# Swapping residues in an antibody Fv against a bacterial periplasmic protein

The target, a periplasmic protein from Gammaproteobacteria or possibly one domain of it: MKKLIAIIALLGFVSFAQANDSFVVNAKFYDDKNLIGSPTLVVNSNEEASVSVDNSYSFALTVTPIDDSTVSLATDLKLGGKHMAPSLVVELGKEASINLDGKELSVLVSKSIS

The starting antibody Fv: VH: QVQLVQSGAEVKKPGSSVKVSCKASGGTLYNSLVSWVRQAPGQGLEYLGYITVKSDSTNYNEKFKGRVTITADKSTSTAYMELSSLRSEDTAVYYCARRRLRTRGRPGNEEVWGQGTMVTVSS VL: DVVMTQSPLSLPVTLGQPASISCRSSQSLDVSEDNTRLNWFQQRPGQSPRRLIYKVSNRASGVPDRFSGSGSGTDFTLKISRVEAEDVGVYYCMQSTFPPFTFGQGTKLEIK

The two are predicted to dock like this:
């Protein structure tokens, strides 16, 4: 009936709508220093998000907040026939990268505007 | 000023479960990361996992593969670690540790440890 | 899992002399600028562990300035400039960059 009721219901459910933070994740995948993909994902905390490009890569991640500046990032990357699944603690706004056998994953995690 | 008091020692049979409590006094666990670490007799430290109490977000060491569960009760400022399917190799002192987390305008990183809880698994 | 390897495992030291403990990780802990999460812990006999150093070189609150940490990449060092009797115990490095977080084997510091 009313979108105002939905807004009022959200206020009435404030305890249930305990905010899960949302994050913007800018990822880059390199194979022997060559950029293969650079997707941007918007993810809710503790919810897996994924993206794939046929014959190129598949990438999944989960972001779990630790504090106001730090998150735990769990990833799964298939790139060039190789599979890597690093997990790492990163600071928001700081680019982090891991290189394994010439395959590089770089991520920049930012808090989404709430 | 914050102190962590853990539950008392336990003797358990293989295949059973243990739940260790970690209660904060002189403060709250709300803006805290609570870690669980164990130490087998005469050995080093081994990390089990953590919980961020505010968000109820957990991270577990996959070595324990579903045997460990970490929880927190915000109202009593108490964290818990439950280890199931106990084996003799699980005999250890179990520690909780609390690190105060950064918040807007407040630096964190103060860390305190509980006194440890001896868990003995014997047949 | 990241393996943390300490050296030496046993460290007898004369009171008032410096001590140095090495820690090596099986992969680089330098994933981003100013975010190398290498920690040092002290466990005195019969006590719970205590964090001395976080992020390579930052002393935790209440830790004397005779303790200092340094290093980068895979190689890290804890130094005690003047060993005191209260420094007896086991020292652990620990990485908190890559879950699961892992400790070194420990270095037992003794007064000889």
């Amino acid at each position: 009936m009313k979108k105002l009721i939905a807004i009022i219901a959200l206020l009435g459910f404030v305890s249930f709508a305990q905010a899960n933070d949302s994050f913007v994740v800018n990822a880059k995948f390199y194979d022997d220093k060559n950029l293969i993909g650079s997707p941007t994902l918007v993810v809710n905390s503790n919810e897996e998000a994924s993206v794939s490009v046929d014959n190129s890569y598949s990438f999944a991640l989960t972001v779990t907040p630790i504090d106001d500046s730090t998150v735990s990032l769990a990833t799964d990357l298939k790139l060039g026939g190789k599979h890597m699944a690093p997990s790492l603690v990163v600071e928001l706004g700081k680019e982090a990268s891991i290189n394994l056998d010439g395959k590089e994953l770089s991520v920049l995690v930012s808090k989404s505007i709430s | 000023q914050v102190q962590l008091v853990q539950s008392g020692a336990e003797v358990k049979k293989p295949g059973s479960s243990v739940k260790v409590s970690c209660k904060a006094s002189g403060g709250t666990l709300y803006n805290s990361l609570v870690s669980w670490v164990r130490q087998a007799p005469g050995q080093g430290l081994e990390y089990l996992g953590y919980i961020t109490v505010k968000s109820d977000s957990t991270n577990y060491n996959e070595k324990f593969k579903g045997r460990v569960t970490i929880t927190a009760d915000k109202s009593t400022s108490t964290a818990y670690m439950e280890l199931s399917s106990l084996r003799s190799e699980d005999t250890a002192v179990y520690y909780c540790a609390r690190r105060r987390l950064r918040t807007r305008g407040r630096p964190g990183n103060e860390e305190v440890w509980g006194q440890g809880t001896m868990v003995t698994v014997s047949s | 899992d990241v393996v943390m390897t300490q050296s030496p495992l046993s460290l007898p030291v004369t009171l008032g002399q410096p001590a140095s403990i090495s820690c090596r990780s099986s992969q680089s802990l330098d994933v981003s600028e100013d975010n190398t999460r290498l920690n040092w812990f002290q466990q005195r006999p019969g006590q719970s562990p205590r964090r001395l150093i976080y992020k390579v070189s930052n002393r935790a609150s209440g830790v004397p300035d005779r303790f200092s940490g340094s290093g980068s990449g895979t190689d890290f060092t804890l130094k005690i400039s003047r060993v005191e009797a209260e420094d007896v115990g086991v020292y652990y490095c620990m990485q908190s960059t890559f879950p699961p977080f892992t400790f070194g084997q420990g270095t037992k510091l003794e007064i000889k």

The site lay mainly on the target's strands. The heavy chain covered target Ile66 and the acidic Asp67 and Asp68. The light chain met a nonpolar patch of target Leu88, Val89, Ala96 and Ile98, and both chains reached target Glu91. Numbering is sequential along each chain shown.

All structures and binding outcomes here are computational estimates, and none was measured. Each design made one swap in the template, the best design up to that point, and was compared with it.

## 1. Tryptophan in place of light Arg37

With tryptophan in place of light Arg37, in CDR-L1, predicted affinity fell. The arginine had rested against target Val89 and formed a salt bridge with target Glu91, whereas tryptophan made no lasting contact. A rigid ring was probably a poor substitute for a flexible chain with a charged tip. The template stayed unchanged.

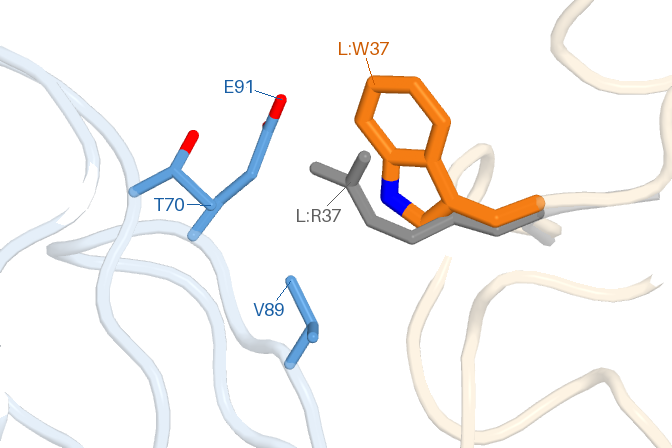
Light Arg37 (old, gray) and tryptophan (new, orange) are shown with target Thr70, Val89 and Glu91 (blue). In every panel, a dashed line is a polar contact in that particular model; the text follows the consensus of the predictions, so the two can differ.

## 2. Threonine in place of heavy Arg102

Threonine in place of heavy Arg102, in CDR-H3, gave a predicted loss. Arginine had made salt bridges with target Asp67 and Glu91 and a hydrogen bond to target Thr70. Threonine only grazed target Asp68.

Nearby, heavy Leu101 left target Ile66, and heavy Arg104 lost its backbone hydrogen bond to target Asp68. New contacts, heavy Leu33 against target Ile66 and a salt bridge from heavy Arg99 to target Asp67, apparently did not compensate. The swap was dropped.

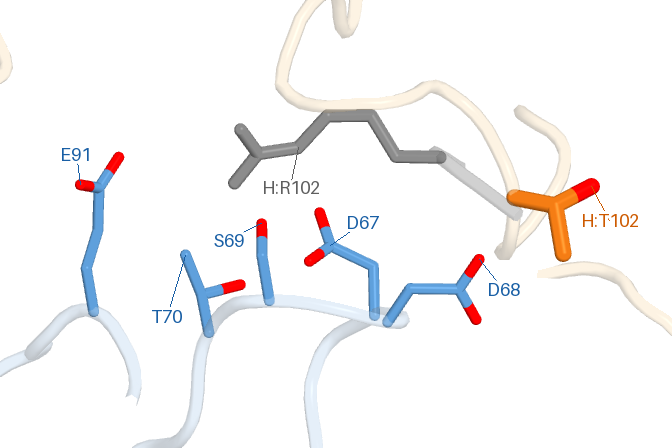
Threonine in place of heavy Arg102 is shown with target Asp67, Asp68, Ser69, Thr70 and Glu91.

## 3. Glutamine in place of heavy Arg102

Glutamine in place of the same heavy Arg102 left predicted affinity about level. It too gave up the salt bridges and hydrogen bond, merely brushing target Asp67, Asp68 and Ser69, but the surrounding contacts survived. Lost charge alone therefore seems not to explain design 2, where the short, branched threonine may have disturbed the loop. The template kept arginine.

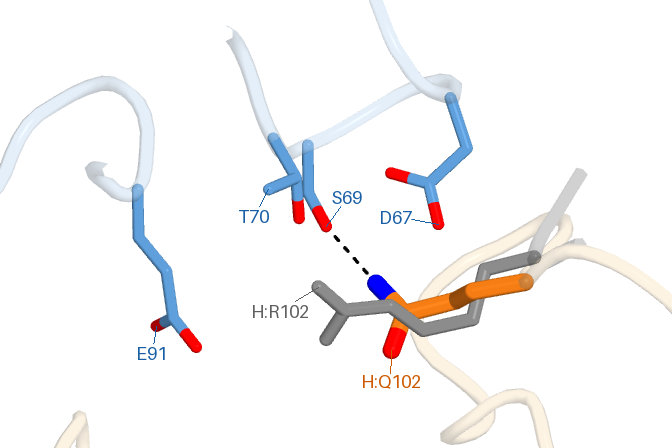
Glutamine in place of heavy Arg102 is shown with target Asp67, Ser69, Thr70 and Glu91.

## 4. Glycine in place of light Ser96

Glycine in place of light Ser96, in CDR-L3, brought no clear predicted gain or loss. Both residues only skimmed target Val89, so removing the side chain probably cost the interface little. Serine stayed.

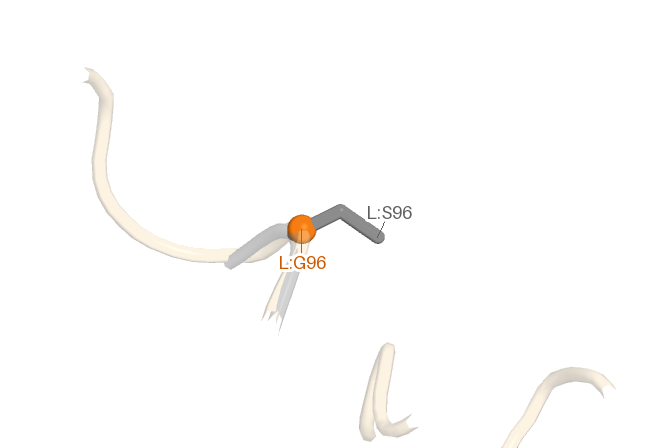
Glycine in place of light Ser96 is shown, with no target residue near enough to draw.

## 5. Valine in place of heavy Thr52

With valine in place of heavy Thr52, in CDR-H2, predicted affinity rose. Both residues lay against target Ile66. Valine has nearly the shape of threonine but carries a methyl where threonine has a hydroxyl, which plausibly suited this nonpolar neighbor better. This design became the template.

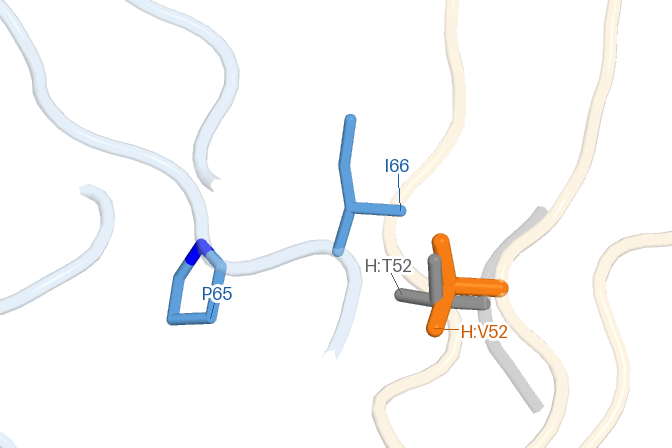
Valine in place of heavy Thr52 is shown with target Pro65 and Ile66.

## 6. Glycine in place of light Ser96, alongside heavy Val52

Glycine in place of light Ser96, repeated on the new template, again left predicted affinity much the same. Contact with target Val89 remained marginal, and the heavy-chain swap seemed to have no bearing on this position. Glycine was not carried forward.

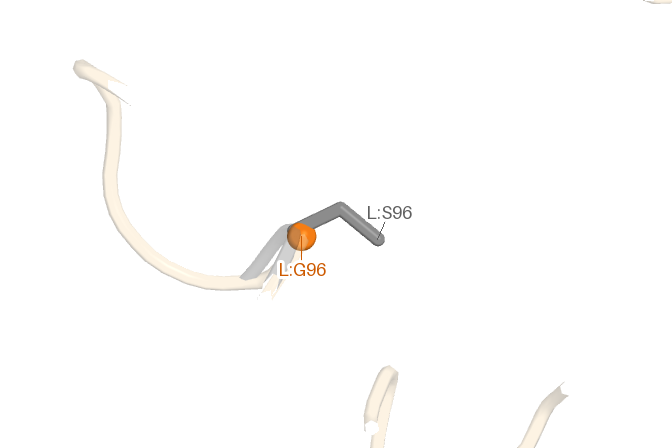
Glycine in place of light Ser96 appears with no target residue in drawing range.

## 7. Arginine in place of light Lys55

Arginine in place of light Lys55, in CDR-L2, was about equal to the template by the score. Lysine had formed a salt bridge with target Glu91, while arginine found no stable partner on the target. Keeping the charge thus did not keep the contact, and the outcome suggests that this bridge contributed little. Lysine was retained.

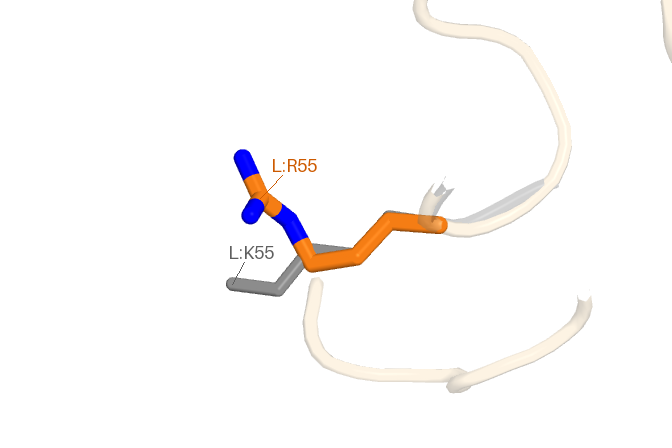
Arginine in place of light Lys55 is shown with the old binder laid onto the new pose and no target residue near enough to draw.

## 8. Tyrosine in place of light Phe98

Tyrosine in place of light Phe98, in CDR-L3, made little difference to predicted affinity. Either ring sat against target Leu88 and Ile98, and the added hydroxyl brought no new contact. The shared ring presumably did the work. The template kept phenylalanine.

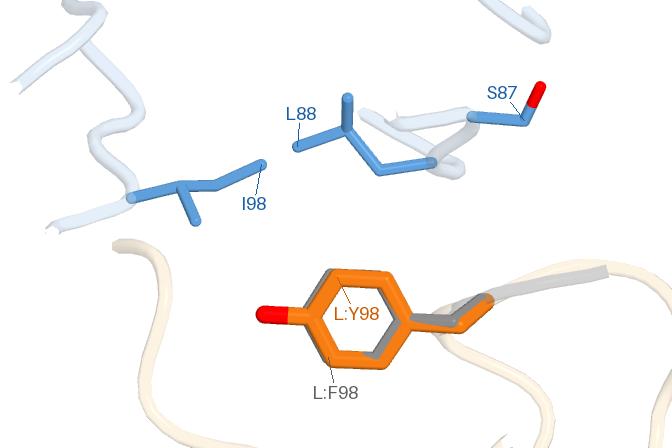
Tyrosine in place of light Phe98 is shown with target Ser87, Leu88 and Ile98.

## 9. Tryptophan in place of light Glu33

The design with tryptophan in place of light Glu33, in CDR-L1, was expected to bind about as well as the template. Like glutamate, the large ring scarcely reached target Lys94, so its bulk added no packing. Light Lys55 now lay near the similarly charged target Lys94, without an evident net penalty. The swap was set aside.

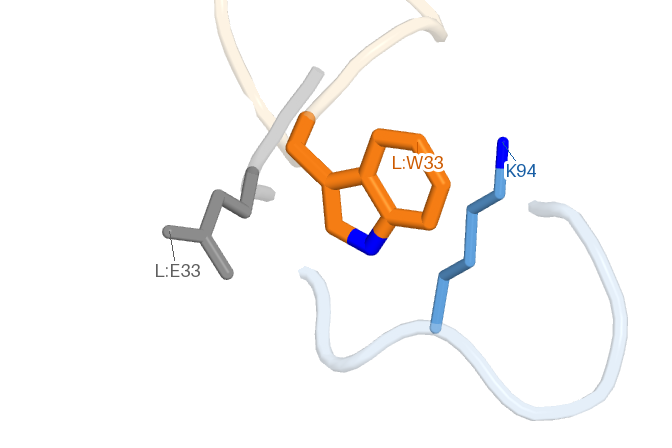
Tryptophan in place of light Glu33 is shown with target Lys94.

## 10. Aspartate in place of light Asn35

Aspartate in place of light Asn35, in CDR-L1, produced a predicted gain. Both residues pressed against target Glu91, but aspartate put a negative charge beside another, which is normally unfavorable. Meanwhile, light Glu33 gained a backbone hydrogen bond to target Lys94. An adjustment of the loop may have outweighed the repulsion, though the aspartate's own contacts did not explain the result. This became the template, with heavy Val52 retained.

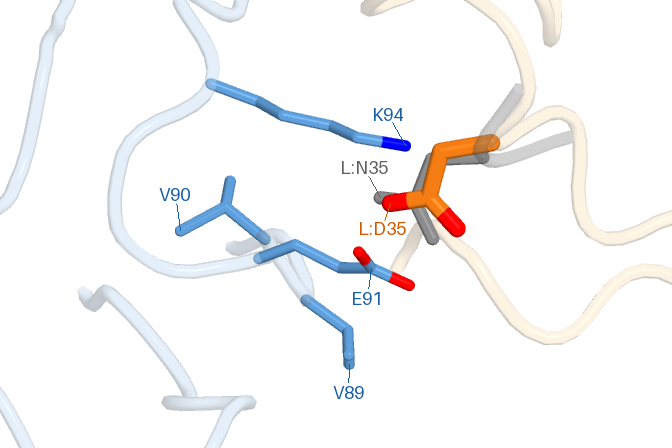
Aspartate in place of light Asn35 is shown with target Val89, Val90, Glu91 and Lys94.

## 11. Leucine in place of light Pro99

With leucine in place of light Pro99, in CDR-L3, the design was expected to be a stronger binder. Proline had lain against target Ser87, Leu88 and Val89. Leucine kept the Ser87 and Leu88 contacts and added a hydrogen bond between its backbone and that of target Ser87. Proline lacks an amide hydrogen and restricts the backbone, so removing it may have allowed this pairing.

Elsewhere, heavy Arg102 gained a hydrogen bond to target Ser69, and light Ser32 traded contact with target Ala96 for a hydrogen bond to the backbone of target Glu95. These shifts may also have helped. Leucine joined the template.

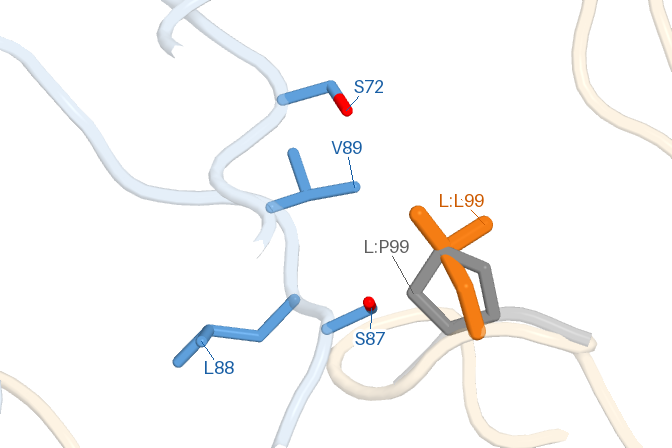
Leucine in place of light Pro99 is shown with target Ser72, Ser87, Leu88 and Val89.

## 12. Isoleucine in place of light Val31

With isoleucine in place of light Val31, in CDR-L1, predicted affinity held roughly steady. Both residues leaned on target Ala96 and hydrogen-bonded, backbone to backbone, with target Ser97. The extra carbon found no new partner, and valine stayed.

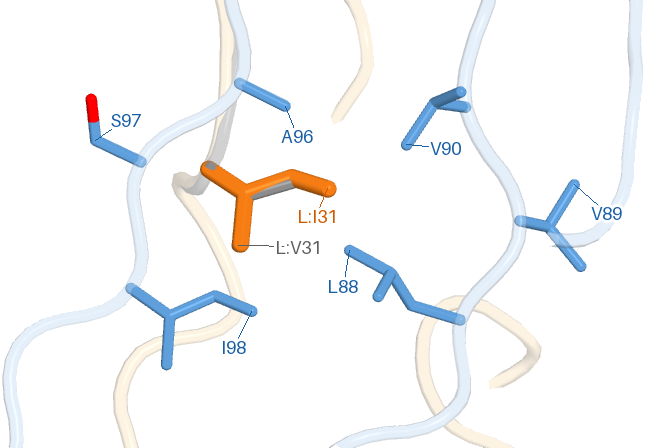
Isoleucine in place of light Val31 is shown with target Leu88, Val89, Val90, Ala96, Ser97 and Ile98.

## 13. Aspartate in place of light Glu33

Aspartate in place of light Glu33 was comparable to the template by the score. The hydrogen bond to target Lys94 persisted, and because it came from the backbone, a shorter side chain probably mattered little. The template kept glutamate.

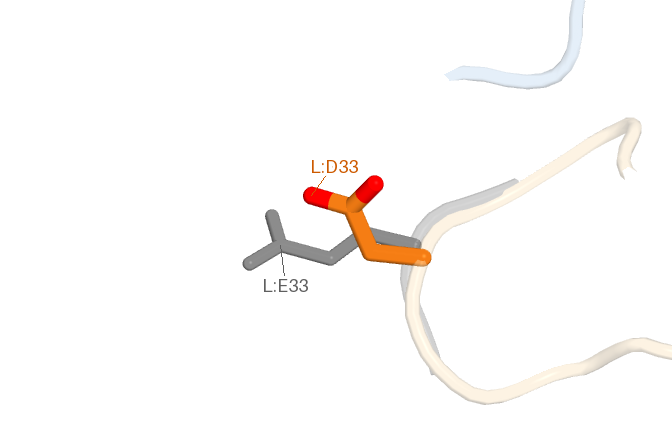
Aspartate in place of light Glu33 is shown, with no target residue close enough to draw.

## 14. Phenylalanine in place of light Arg37

With phenylalanine in place of light Arg37, predicted affinity was lower. Arginine had nestled against target Val89, which the ring hardly reached. Light Leu99 lost contact with target Leu88, and light Ser32 returned to target Ala96, giving up its bond to target Glu95. A new salt bridge between light Asp35 and target Lys94 was apparently not enough.

In this template light Arg37 no longer bridged to target Glu91, so disturbed packing is a likelier common cause for designs 1 and 14 than a lost salt bridge. Arginine stayed.

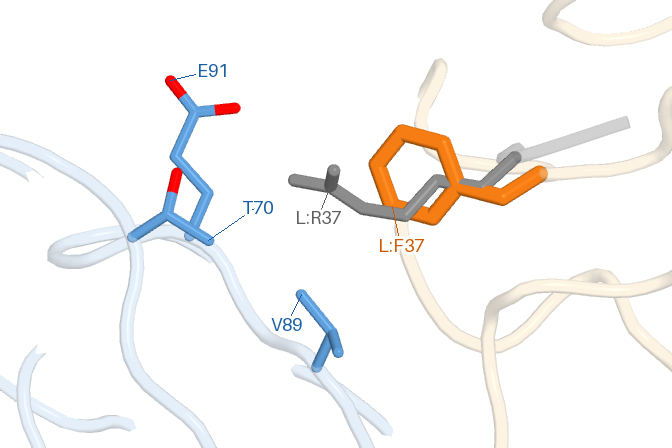
Phenylalanine in place of light Arg37 is shown with target Thr70, Val89 and Glu91.

## The final design

Design 11 was the best overall: VH: QVQLVQSGAEVKKPGSSVKVSCKASGGTLYNSLVSWVRQAPGQGLEYLGYIVVKSDSTNYNEKFKGRVTITADKSTSTAYMELSSLRSEDTAVYYCARRRLRTRGRPGNEEVWGQGTMVTVSS VL: DVVMTQSPLSLPVTLGQPASISCRSSQSLDVSEDDTRLNWFQQRPGQSPRRLIYKVSNRASGVPDRFSGSGSGTDFTLKISRVEAEDVGVYYCMQSTFLPFTFGQGTKLEIK

It carried valine in place of heavy Thr52, aspartate in place of light Asn35 and leucine in place of light Pro99. Its predicted affinity was far higher than that of the starting Fv, and its interface was modelled with confidence.

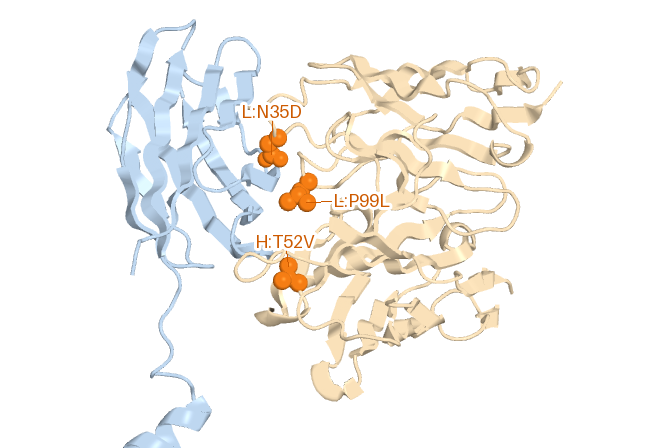
The whole final complex is shown with the target pale blue, the binder pale orange and the swapped side chains as orange spheres.

## What this target wants from a binder

The predictions favored nonpolar side chains on the target's nonpolar ones: valine at heavy 52 against target Ile66, and either phenylalanine or tyrosine at light 98 against target Leu88 and Ile98. Heavy Leu101 and light Phe101 added similar packing but were never varied. Light 31, 97 and 99 paired their backbones with target Ser97, Val89 and Ser87, respectively. Valine and isoleucine served alike at light 31, while leucine was preferred to proline at light 99.

Charge was a less reliable guide. The predictions favored aspartate at light 35 despite the neighboring target Glu91, accepted arginine or glutamine at heavy 102, and were indifferent to the swaps at light 33 and 55. They favored keeping the long, flexible arginine at light 37 against target Val89, and avoiding both aromatic rings there and threonine at heavy 102.